The site on this bacterial DUF4304 domain-containing protein posed a problem of mixed charge. Its loops, strands and helices set acidic side chains among arginines, with few large hydrophobic residues to grip. A binder had to find packing there while accommodating charges of both signs.

Target sequence: MSDYTEEIHVVGNHLESLVAEWYELQGYFIRRNVKVGKRPRGGYECELDVVGFHPEQRSLVQIEPSLDAHTWTKREARYSKKFEAGRKYIPGLFPSMAIPEEAIDQIALFVYGGKSRDCIAGGRVILIRDFMEEIRAGIRDRRVARAAIPERFPLLRTLQFAAEYWERQEPR

Starting antibody Fv: VH: QVQLVESGPGRVKPSQTLSLTCTVSGDSISFPNYFWNWIRQPAGKELEWIGRINGNGIAKYNPSLKSRVTISVDRSKNEFSLTLNSVTAADTAVYFCGRSTGIRAIGYWGQGTLVTVSS VL: AIQMTQSPSTLSASVGDRVTITCRASQDISRWLAWYQQKPGKAPKLLIYDADKLRSGVPTRFSGSGSGTEFTLTISSLQPDDFASYYCQQYYDGLTFGRGTKVEIK

Co-folded model of the target and the binder:
């Protein structure tokens, strides 16, 4: 039986879509499910979930969101593969930028498990609660009628409605 | 090539707020994979990490200081700052700013500035 | 918080000696450990990162080893410039420094 975590990871879940929307809203150009390390006999060494480039900041980001409930030891092995491939191949995707591999911002985003470490495989760890708070803080002053989130970002627009109509109270 | 320079008052009275600024030259504070750290060292004692921030405002603090500390970034001035509230004599130390690539080791350090907390 | 236990606290040595300093973490920190040199009145200088990677410009007589909970800094042949304090530092979760090892002239 295929690992349920692998099938969710391959299909591209709503968490991946939310990550992509959030970074695009901030001005990143996003590529999803980026296959890298093409082999001569076919196939690829690895698939990167979310790769982003911000032209004004000249920054590269790799975000690997996961719904897994694995131990930190198992996560370390899995993320070593993802982040080593990112460091190896992402610079070649943006050759004119000349950004060194160690300057790629590599992020592991976890939904399950408590916080027990800052770092995995040379990348930084973010938990879903902190990620959602970042989004909430970034959209809290955007009223639906005055500063609507573009319709091409349906997940963020839904969160904008929630922030306005579930959390906020109009003064009488 | 990157240089970091701490500045601020050399003396702060107990119960007041310590404020320091680190001026960064030779590189941009806005590059988000660089983290900007504050570290302190009391005379003859061990180094203590205070916290860090990147150009996008993502911060982390030493849990022992978190209730009193704020680190902020000013992208237009290429600076980052430390605010430590309610100081006591235990906060007397040399304060360093430093840059790390990601959340890794601190590769570049300022020369440090002594802050004395006394009446 | 992750505790870093460094030994010895003070070490007397002569020029030419092989010097070994150890650092033990209170939990498994993988390879996320650095070594710094600090001279009196100066900022720390990064020597080794990720347990065993030598920083560019650092003399090859410095080396690091270890993973998990035990780490070692070795100076293969001590030079006059090497009399200083040495600190280990983990970056697995936050940053925690060891208490230091002062290398003194014998």
């Amino acid at each position: 039986m295929s690992d349920y975590t692998e099938e969710i990871h391959v299909v591209g879940n709503h968490l991946e879509s939310l990550v992509a929307e959030w970074y695009e809203l901030q001005g990143y150009f996003i590529r999803r499910n980026v296959k890298v390390g093409k082999r001569p006999r076919g196939g690829y060494e690895c698939e990167l979930d979310v790769v982003g480039f911000h032209p004004e900041q000249r920054s590269l980001v790799q975000i690997e969101p996961s719904l897994d409930a694995h131990t930190w030891t198992k996560r370390e092995a899995r993320y070593s593969k993802k982040f080593e491939a990112g460091r190896k191949y992402i610079p070649g995707l943006f050759p004119s930028m000349a950004i060194p591999e160690e300057a790629i911002d590599q992020i592991a985003l976890f939904v399950y498990g408590g916080k027990s470490r800052d770092c995995i495989a040379g990348g930084r760890v973010i938990l879903i609660r902190d990620f959602m708070e970042e989004i909430r803080a970034g959209i809290r002053d955007r009223r639906v009628a005055r500063a609507a989130i573009p319709e091409r970002f349906p997940l963020l627009r839904t969160l904008q409605f929630a922030a306005e109509y579930w959390e906020r109270q109009e003064p009488r | 090539q990157v240089q970091l320079v701490e500045s601020g008052p050399g003396r702060v009275k107990p119960s007041q707020t310590l404020s320091l600024t680190c001026t960064v030259s030779g590189d941009s504070i806005s590059f988000p994979n660089y983290f900007w750290n504050w570290i302190r060292q009391p005379a003859g004692k061990e180094l203590e990490w205070i916290g860090r921030i990147n150009g996008n405002g993502i911060a982390k603090y030493n849990p022992s200081l978190k209730s009193r500390v704020t680190i902020s970034v000013d992208r237009s001035k290429n600076e980052f700052s430390l605010t430590l509230n309610s100081v006591t004599a235990a906060d007397t130390a040399v304060y360093f700013c430093g840059r790390s690539t990601g959340i890794r080791a601190i590769g570049y350090w300022g020369q440090g500035t002594l802050v004395t907390v006394s009446s | 918080a992750i505790q870093m236990t460094q030994s010895p606290s003070t070490l007397s040595a002569s020029v030419g000696d092989r010097v070994t300093i150890t650092c033990r973490a209170s939990q498994d920190i993988s390879r996320w450990l650095a070594w710094y040199q600090q001279k009196p009145g100066k900022a720390p200088k990064l020597l080794i990162y990720d347990a065993d990677k030598l920083r560019s410009g650092v003399p090859t007589r410095f080396s690091g080893s270890g993973s998990g909970t035990e780490f070692t800094l070795t100076i293969s042949s001590l030079q006059p410039d090497d009399f200083a304090s040495y600190y280990c530092q983990q970056y697995y979760d936050g940053l925690t420094f060891g208490r230091g090892t002062k290398v003194e002239i014998k």

Binder residues are marked HC or LC, for heavy or light chain, and unmarked residues belong to the target. Numbering runs sequentially along each chain rather than following an antibody scheme. All structures and binding outcomes here were predicted, and none was measured.

In the starting model, HC Arg52 and HC Lys60 formed salt bridges with Asp118, HC Phe35 and HC Ile103 lay against Arg124, and LC Trp32 covered Ala121 and Gly122. Each trial made a substitution in the incumbent, the best design up to that point.

## Trial 1: HC Gly55

Predicted binding after placing histidine in place of HC Gly55 remained comparable. This CDR-H2 glycine had no steady contact, and histidine only grazed Gln26 and Glu134. HC Pro32 gained packing against Tyr28, but the added contact apparently offered little, and the starting design remained the incumbent.

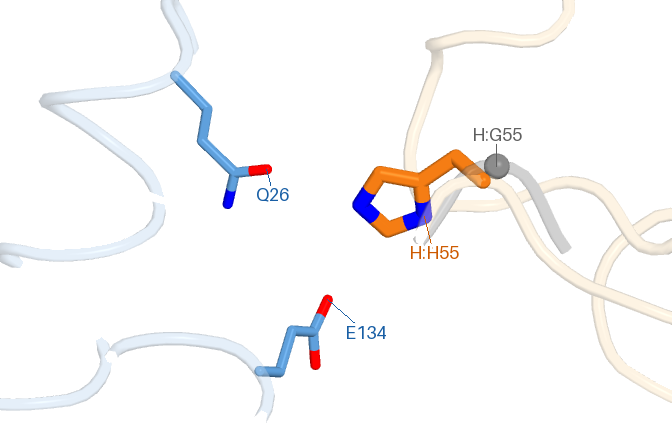
Histidine in place of HC Gly55 near Gln26 and Glu134, with the old side chain gray, the new one orange and target residues blue. Here and below, any dashes link polar atoms that lie close in one sampled model; the text goes by what most predictions agree on, which may be fewer bonds.

## Trial 2: LC Tyr92

Phenylalanine in place of LC Tyr92 was predicted to be binding-neutral. The CDR-L3 tyrosine had both packed against Arg117 and hydrogen-bonded to it, whereas phenylalanine kept only the packing. In this pose the ring seemed sufficient without its hydroxyl. The incumbent was unchanged.

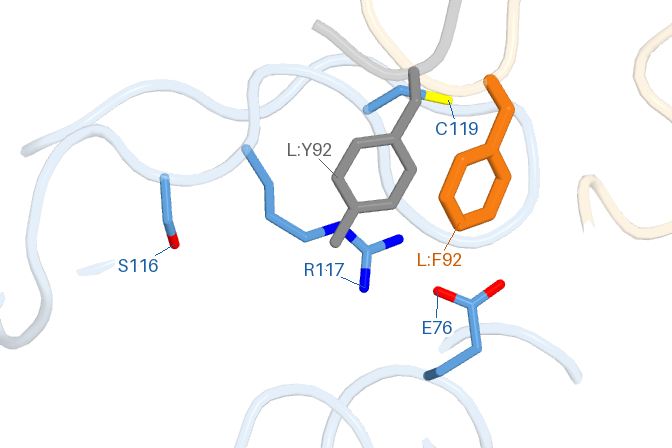
Phenylalanine in place of LC Tyr92, with Glu76, Ser116, Arg117 and Cys119.

## Trial 3: HC Asn33

In the modelling, tyrosine in place of HC Asn33 appeared to compromise binding severely. The CDR-H1 asparagine had hydrogen-bonded to the Ala103 backbone and rested on Asp105. With tyrosine, no reliable complex emerged. A bulky ring may not have fitted where a small amide approached the main chain, and asparagine stayed.

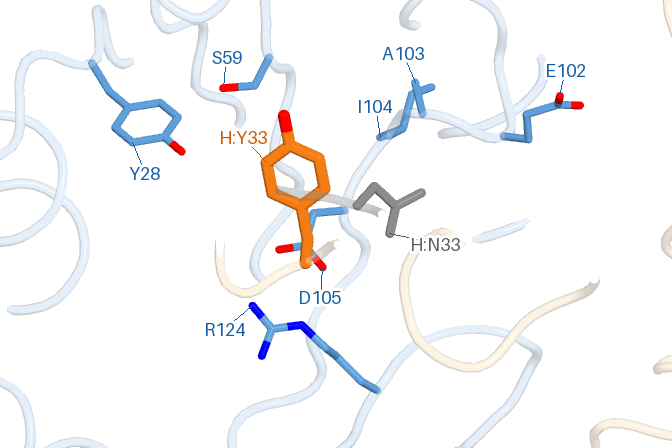
Tyrosine in place of HC Asn33, with target residues including Ala103, Ile104 and Asp105.

## Trial 4: HC Phe31

Computed binding improved with tyrosine in place of HC Phe31. Phenylalanine had only brushed Gln57, but tyrosine packed against His54 and Gln57 and hydrogen-bonded to Glu56. HC Pro32 also gained packing on Tyr28, and HC Asn56 a hydrogen bond to Gln26. The hydroxyl probably helped seat the CDR-H1 ring on this polar patch. This design became the incumbent.

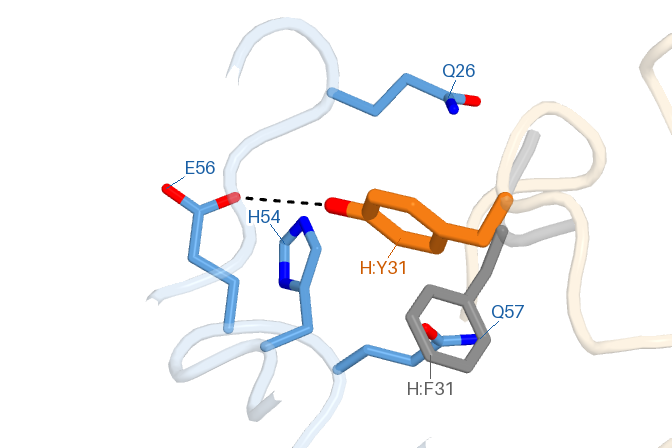
Tyrosine in place of HC Phe31, with Gln26, His54, Glu56 and Gln57.

## Trial 5: LC Asp93

Tyrosine in place of LC Asp93 was a predicted loss for binding. The aspartate had sat near the like charge of Asp118, while tyrosine packed on Arg117 and Asp118 and hydrogen-bonded to the Ser116 backbone. However, the salt bridge from HC Arg52 to Asp118 disappeared, as did CDR-H1 contacts with Gln26 and Tyr28. Those losses may have outweighed the local gains, and aspartate was retained.

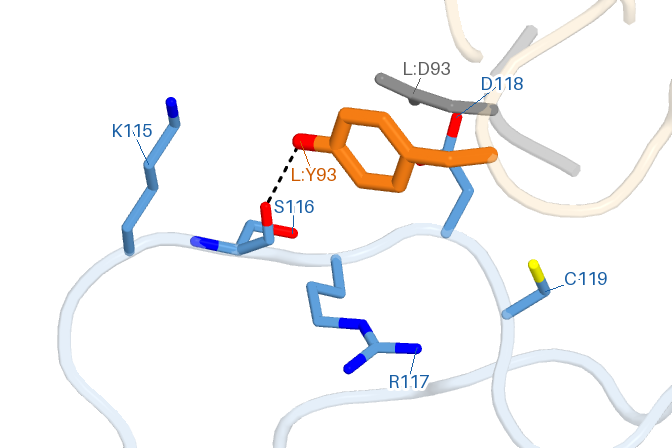
Tyrosine in place of LC Asp93, beside the target stretch from Lys115 to Cys119.

## Trial 6: HC Lys60

According to the models, arginine in place of HC Lys60 appeared to compromise binding. Both side chains packed against Asp118 and formed a salt bridge with it, so the local contacts did not explain the result. Elsewhere, HC Pro32 lost Gln26 and HC Asn33 lost its hydrogen bond to Tyr28, perhaps because the larger guanidinium group nudged the binder. Lysine stayed.

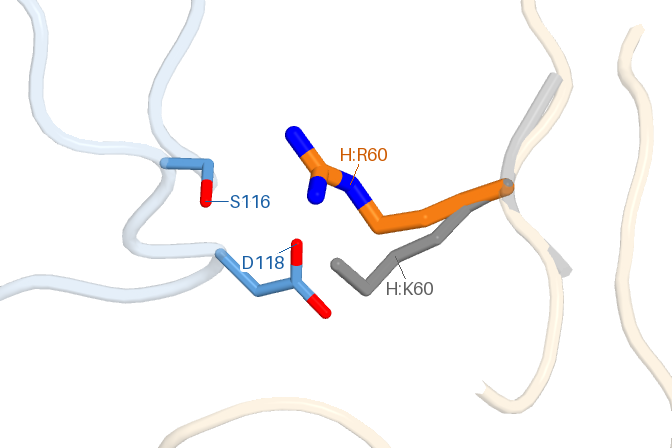
Arginine in place of HC Lys60, with Ser116 and Asp118.

## Trial 7: HC Ile103

Predicted binding deteriorated sharply with lysine in place of HC Ile103. This CDR-H3 isoleucine had packed against Asp118, Cys119 and Arg124, and the lysine variant gave no trustworthy pose. Although Asp118 offered an opposite charge, an ammonium group was probably unwelcome in a packed position beside Arg124. The substitution was discarded.

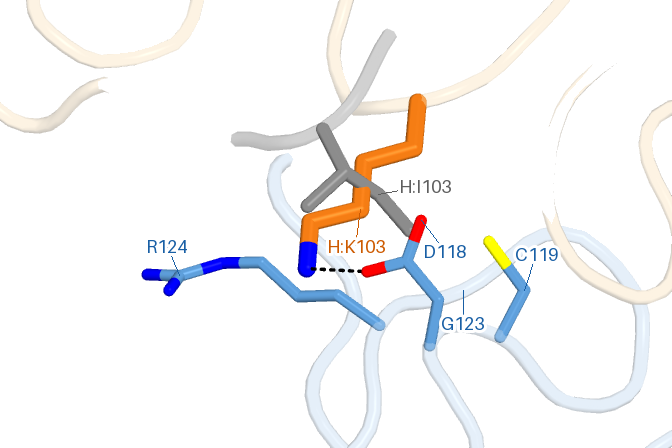
Lysine in place of HC Ile103, with Asp118, Cys119, Gly123 and Arg124.

## Trial 8: HC Gly102

Proline in place of HC Gly102 was a computed loss for binding. Glycine had scarcely reached Asp105 and Arg124. Proline packed on Asp105, but HC Asn33 lost hydrogen bonds to Tyr28 and Gln57, and HC Pro32 left Gln26. Restricting the CDR-H3 backbone may have disturbed the seating of neighboring CDR-H1, and glycine was kept.

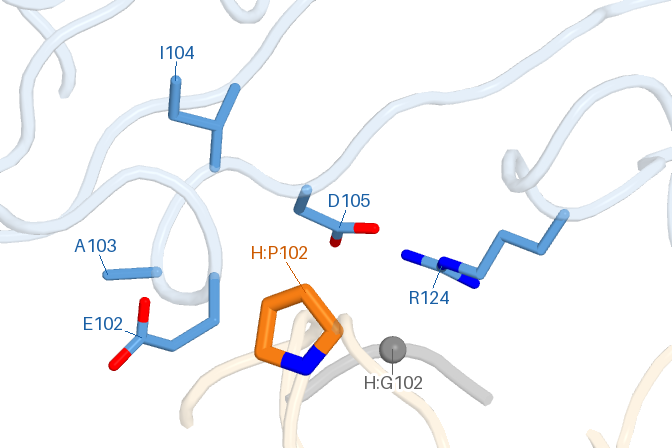
Proline in place of HC Gly102, with target residues including Asp105 and Arg124.

## Trial 9: HC Ile103

In the prediction, leucine in place of HC Ile103 appeared to boost binding. Leucine held on to Arg124 but gave up Asp118 and Cys119 as the pose shifted. HC Arg104 now packed on Arg87 and hydrogen-bonded to the Ile104 backbone, and HC Tyr34 bonded to the Gln57 backbone, although HC Tyr31 and HC Pro32 lost some packing. Moving the branch point while remaining nonpolar plausibly let the binder settle better. This became the incumbent.

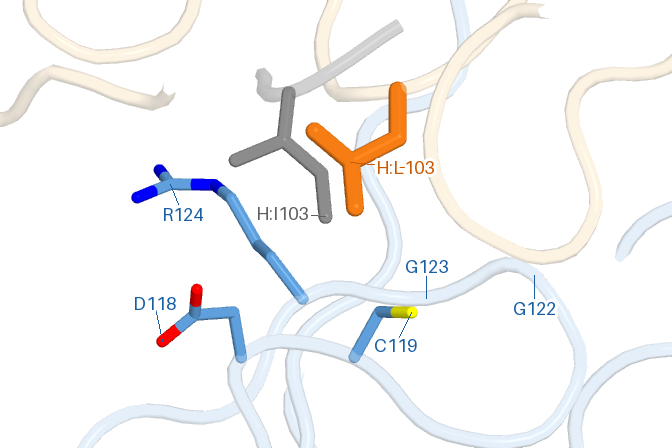
Leucine in place of HC Ile103, with Asp118, Cys119 and Gly122 through Arg124.

## Trial 10: LC Arg31

Modelled binding deteriorated greatly with serine in place of LC Arg31. The CDR-L1 arginine had made only glancing contact with Glu84, and serine made no steady contact. Yet the pose moved: LC Ser30 and LC Trp32 lost Glu84, and HC Arg104 lost Glu102. The positive charge may have helped orient the loop, though so faint a contact hardly explained the size of the effect. Arginine stayed.

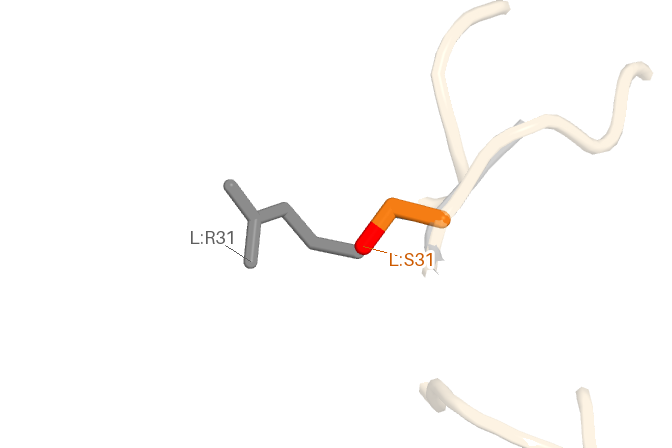
Serine in place of LC Arg31, with no target residue near enough to draw.

## Trial 11: LC Tyr92

Phenylalanine in place of LC Tyr92, tried on the current incumbent, was a predicted loss for binding. Tyrosine now hydrogen-bonded to Glu76 and packed on Glu76 and Ala121. Phenylalanine kept only Ala121, and LC Lys53 lost its bond to the Arg87 backbone. The hydroxyl, dispensable in the starting pose, seemed useful in this one and was retained.

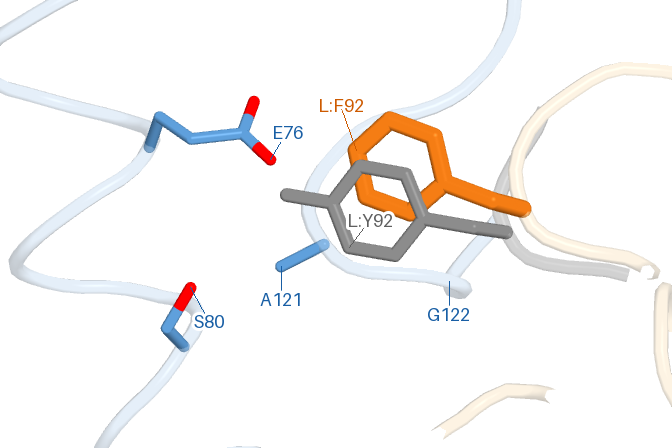
Phenylalanine in place of LC Tyr92, with Glu76, Ser80, Ala121 and Gly122.

## Trial 12: LC Tyr91

By the calculation, arginine in place of LC Tyr91 appeared to boost binding. The CDR-L3 tyrosine had merely skimmed Arg87 and Gly122. Arginine packed on Gly122 and hydrogen-bonded to its backbone, a natural use of a long donor against an exposed main chain. HC Arg52 and HC Leu103 also regained Asp118. These gains evidently outweighed lost contacts with Arg87, Glu84 and the Gln57 backbone, and the design became the incumbent.

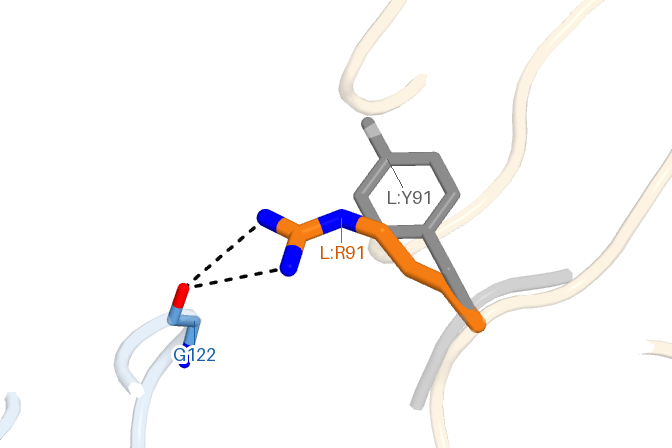
Arginine in place of LC Tyr91, with Gly122.

## Trial 13: LC Tyr92

With phenylalanine in place of LC Tyr92 in this new incumbent, predicted binding deteriorated steeply. Tyrosine had only lightly touched Arg117 and Cys119, whereas phenylalanine lay against Pro100 and Ala103 in a shifted pose. HC Arg52 lost its salt bridge to Asp118, HC Thr101 left Asp105, and HC Arg104 lost the Glu101 backbone. The tyrosine's own contacts did not account for this, but the cost of removing its hydroxyl evidently depended on the surrounding design. Tyrosine stayed.

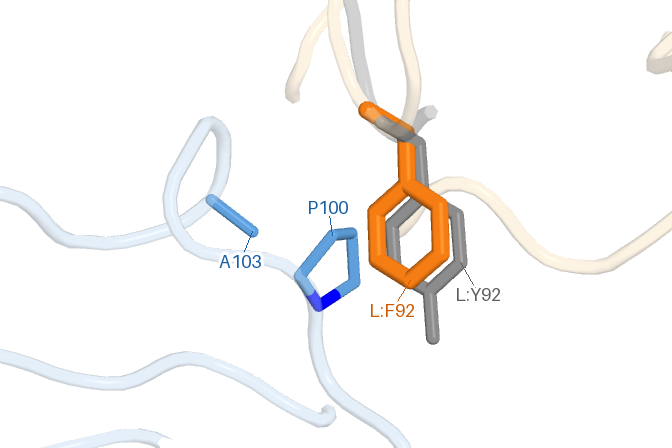
Phenylalanine in place of LC Tyr92, with Pro100 and Ala103.

## Trial 14: LC Ser30

Aspartate in place of LC Ser30 was a modelled loss for binding. Neither residue contacted the target steadily. The changes were at Glu101, which gained a salt bridge with LC Lys53 but lost its bonds to HC Arg104 and LC Tyr49. The added negative charge may have acted indirectly, by a route the contacts did not reveal. Serine was kept.

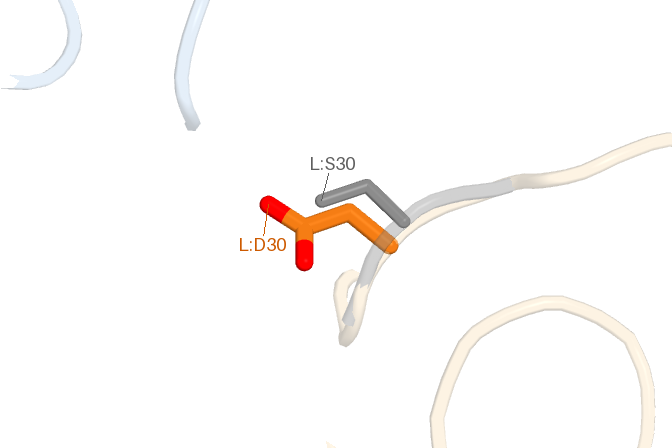
Aspartate in place of LC Ser30, with no target residue close enough to show.

## Trial 15: HC Tyr34

In the models, arginine in place of HC Tyr34 appeared neutral for binding. Tyrosine had packed on Gln57 and hydrogen-bonded to it, while arginine bonded to the Gln57 backbone and Ser59. HC Asn33 exchanged Gln57 for Ser59, and HC Thr101 lost Asp105. It looked like an even trade of polar contacts, and the incumbent stood.

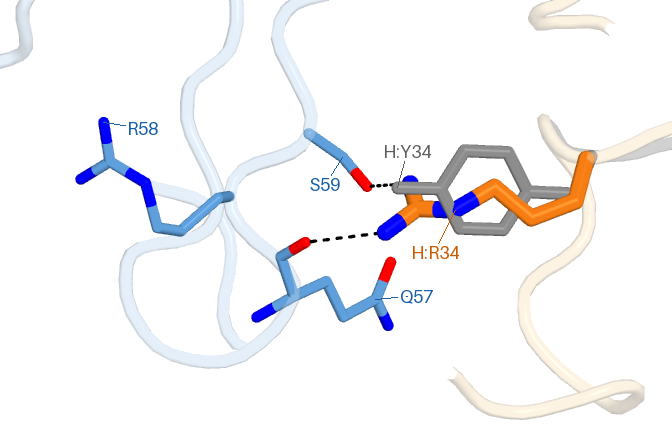
Arginine in place of HC Tyr34, with Gln57, Arg58 and Ser59.

## What the target favored

The best design carried tyrosine in place of HC Phe31, leucine in place of HC Ile103 and arginine in place of LC Tyr91. It was predicted to bind far better than the start, with a confidently modelled interface.

Final sequence: VH: QVQLVESGPGRVKPSQTLSLTCTVSGDSISYPNYFWNWIRQPAGKELEWIGRINGNGIAKYNPSLKSRVTISVDRSKNEFSLTLNSVTAADTAVYFCGRSTGLRAIGYWGQGTLVTVSS VL: AIQMTQSPSTLSASVGDRVTITCRASQDISRWLAWYQQKPGKAPKLLIYDADKLRSGVPTRFSGSGSGTEFTLTISSLQPDDFASYYCQQRYDGLTFGRGTKVEIK

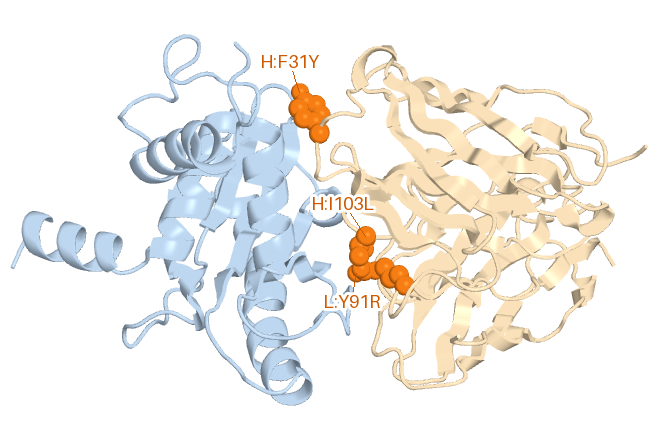
The final complex, with the target pale blue, the binder pale orange and side chains that differ from the start as orange spheres.

The predictions favored positive partners for the target's acids: HC Arg52 and HC Lys60 at Asp118, HC Arg104 at Glu101, and LC Arg55 at Glu102. Between these, they favored nonpolar packing, with HC Leu103 and HC Phe35 against Arg124 and LC Trp32 across Arg87, Ala121 and Gly122. The polar patch around His54 and Gln57 suited tyrosine at HC 31, a small amide at HC 33, and either tyrosine or arginine at HC 34. The Gly122 backbone suited a long hydrogen-bond donor at LC 91.

The models argued against a large ring at HC 33 or LC 93, lysine at HC 103, proline at HC 102 and aspartate at LC 30. They also favored keeping HC Lys60, LC Arg31 and LC Tyr92, even though their local contacts did not fully explain why. Across this site, a new contact was worth pursuing only if the rest of the interface stayed well seated.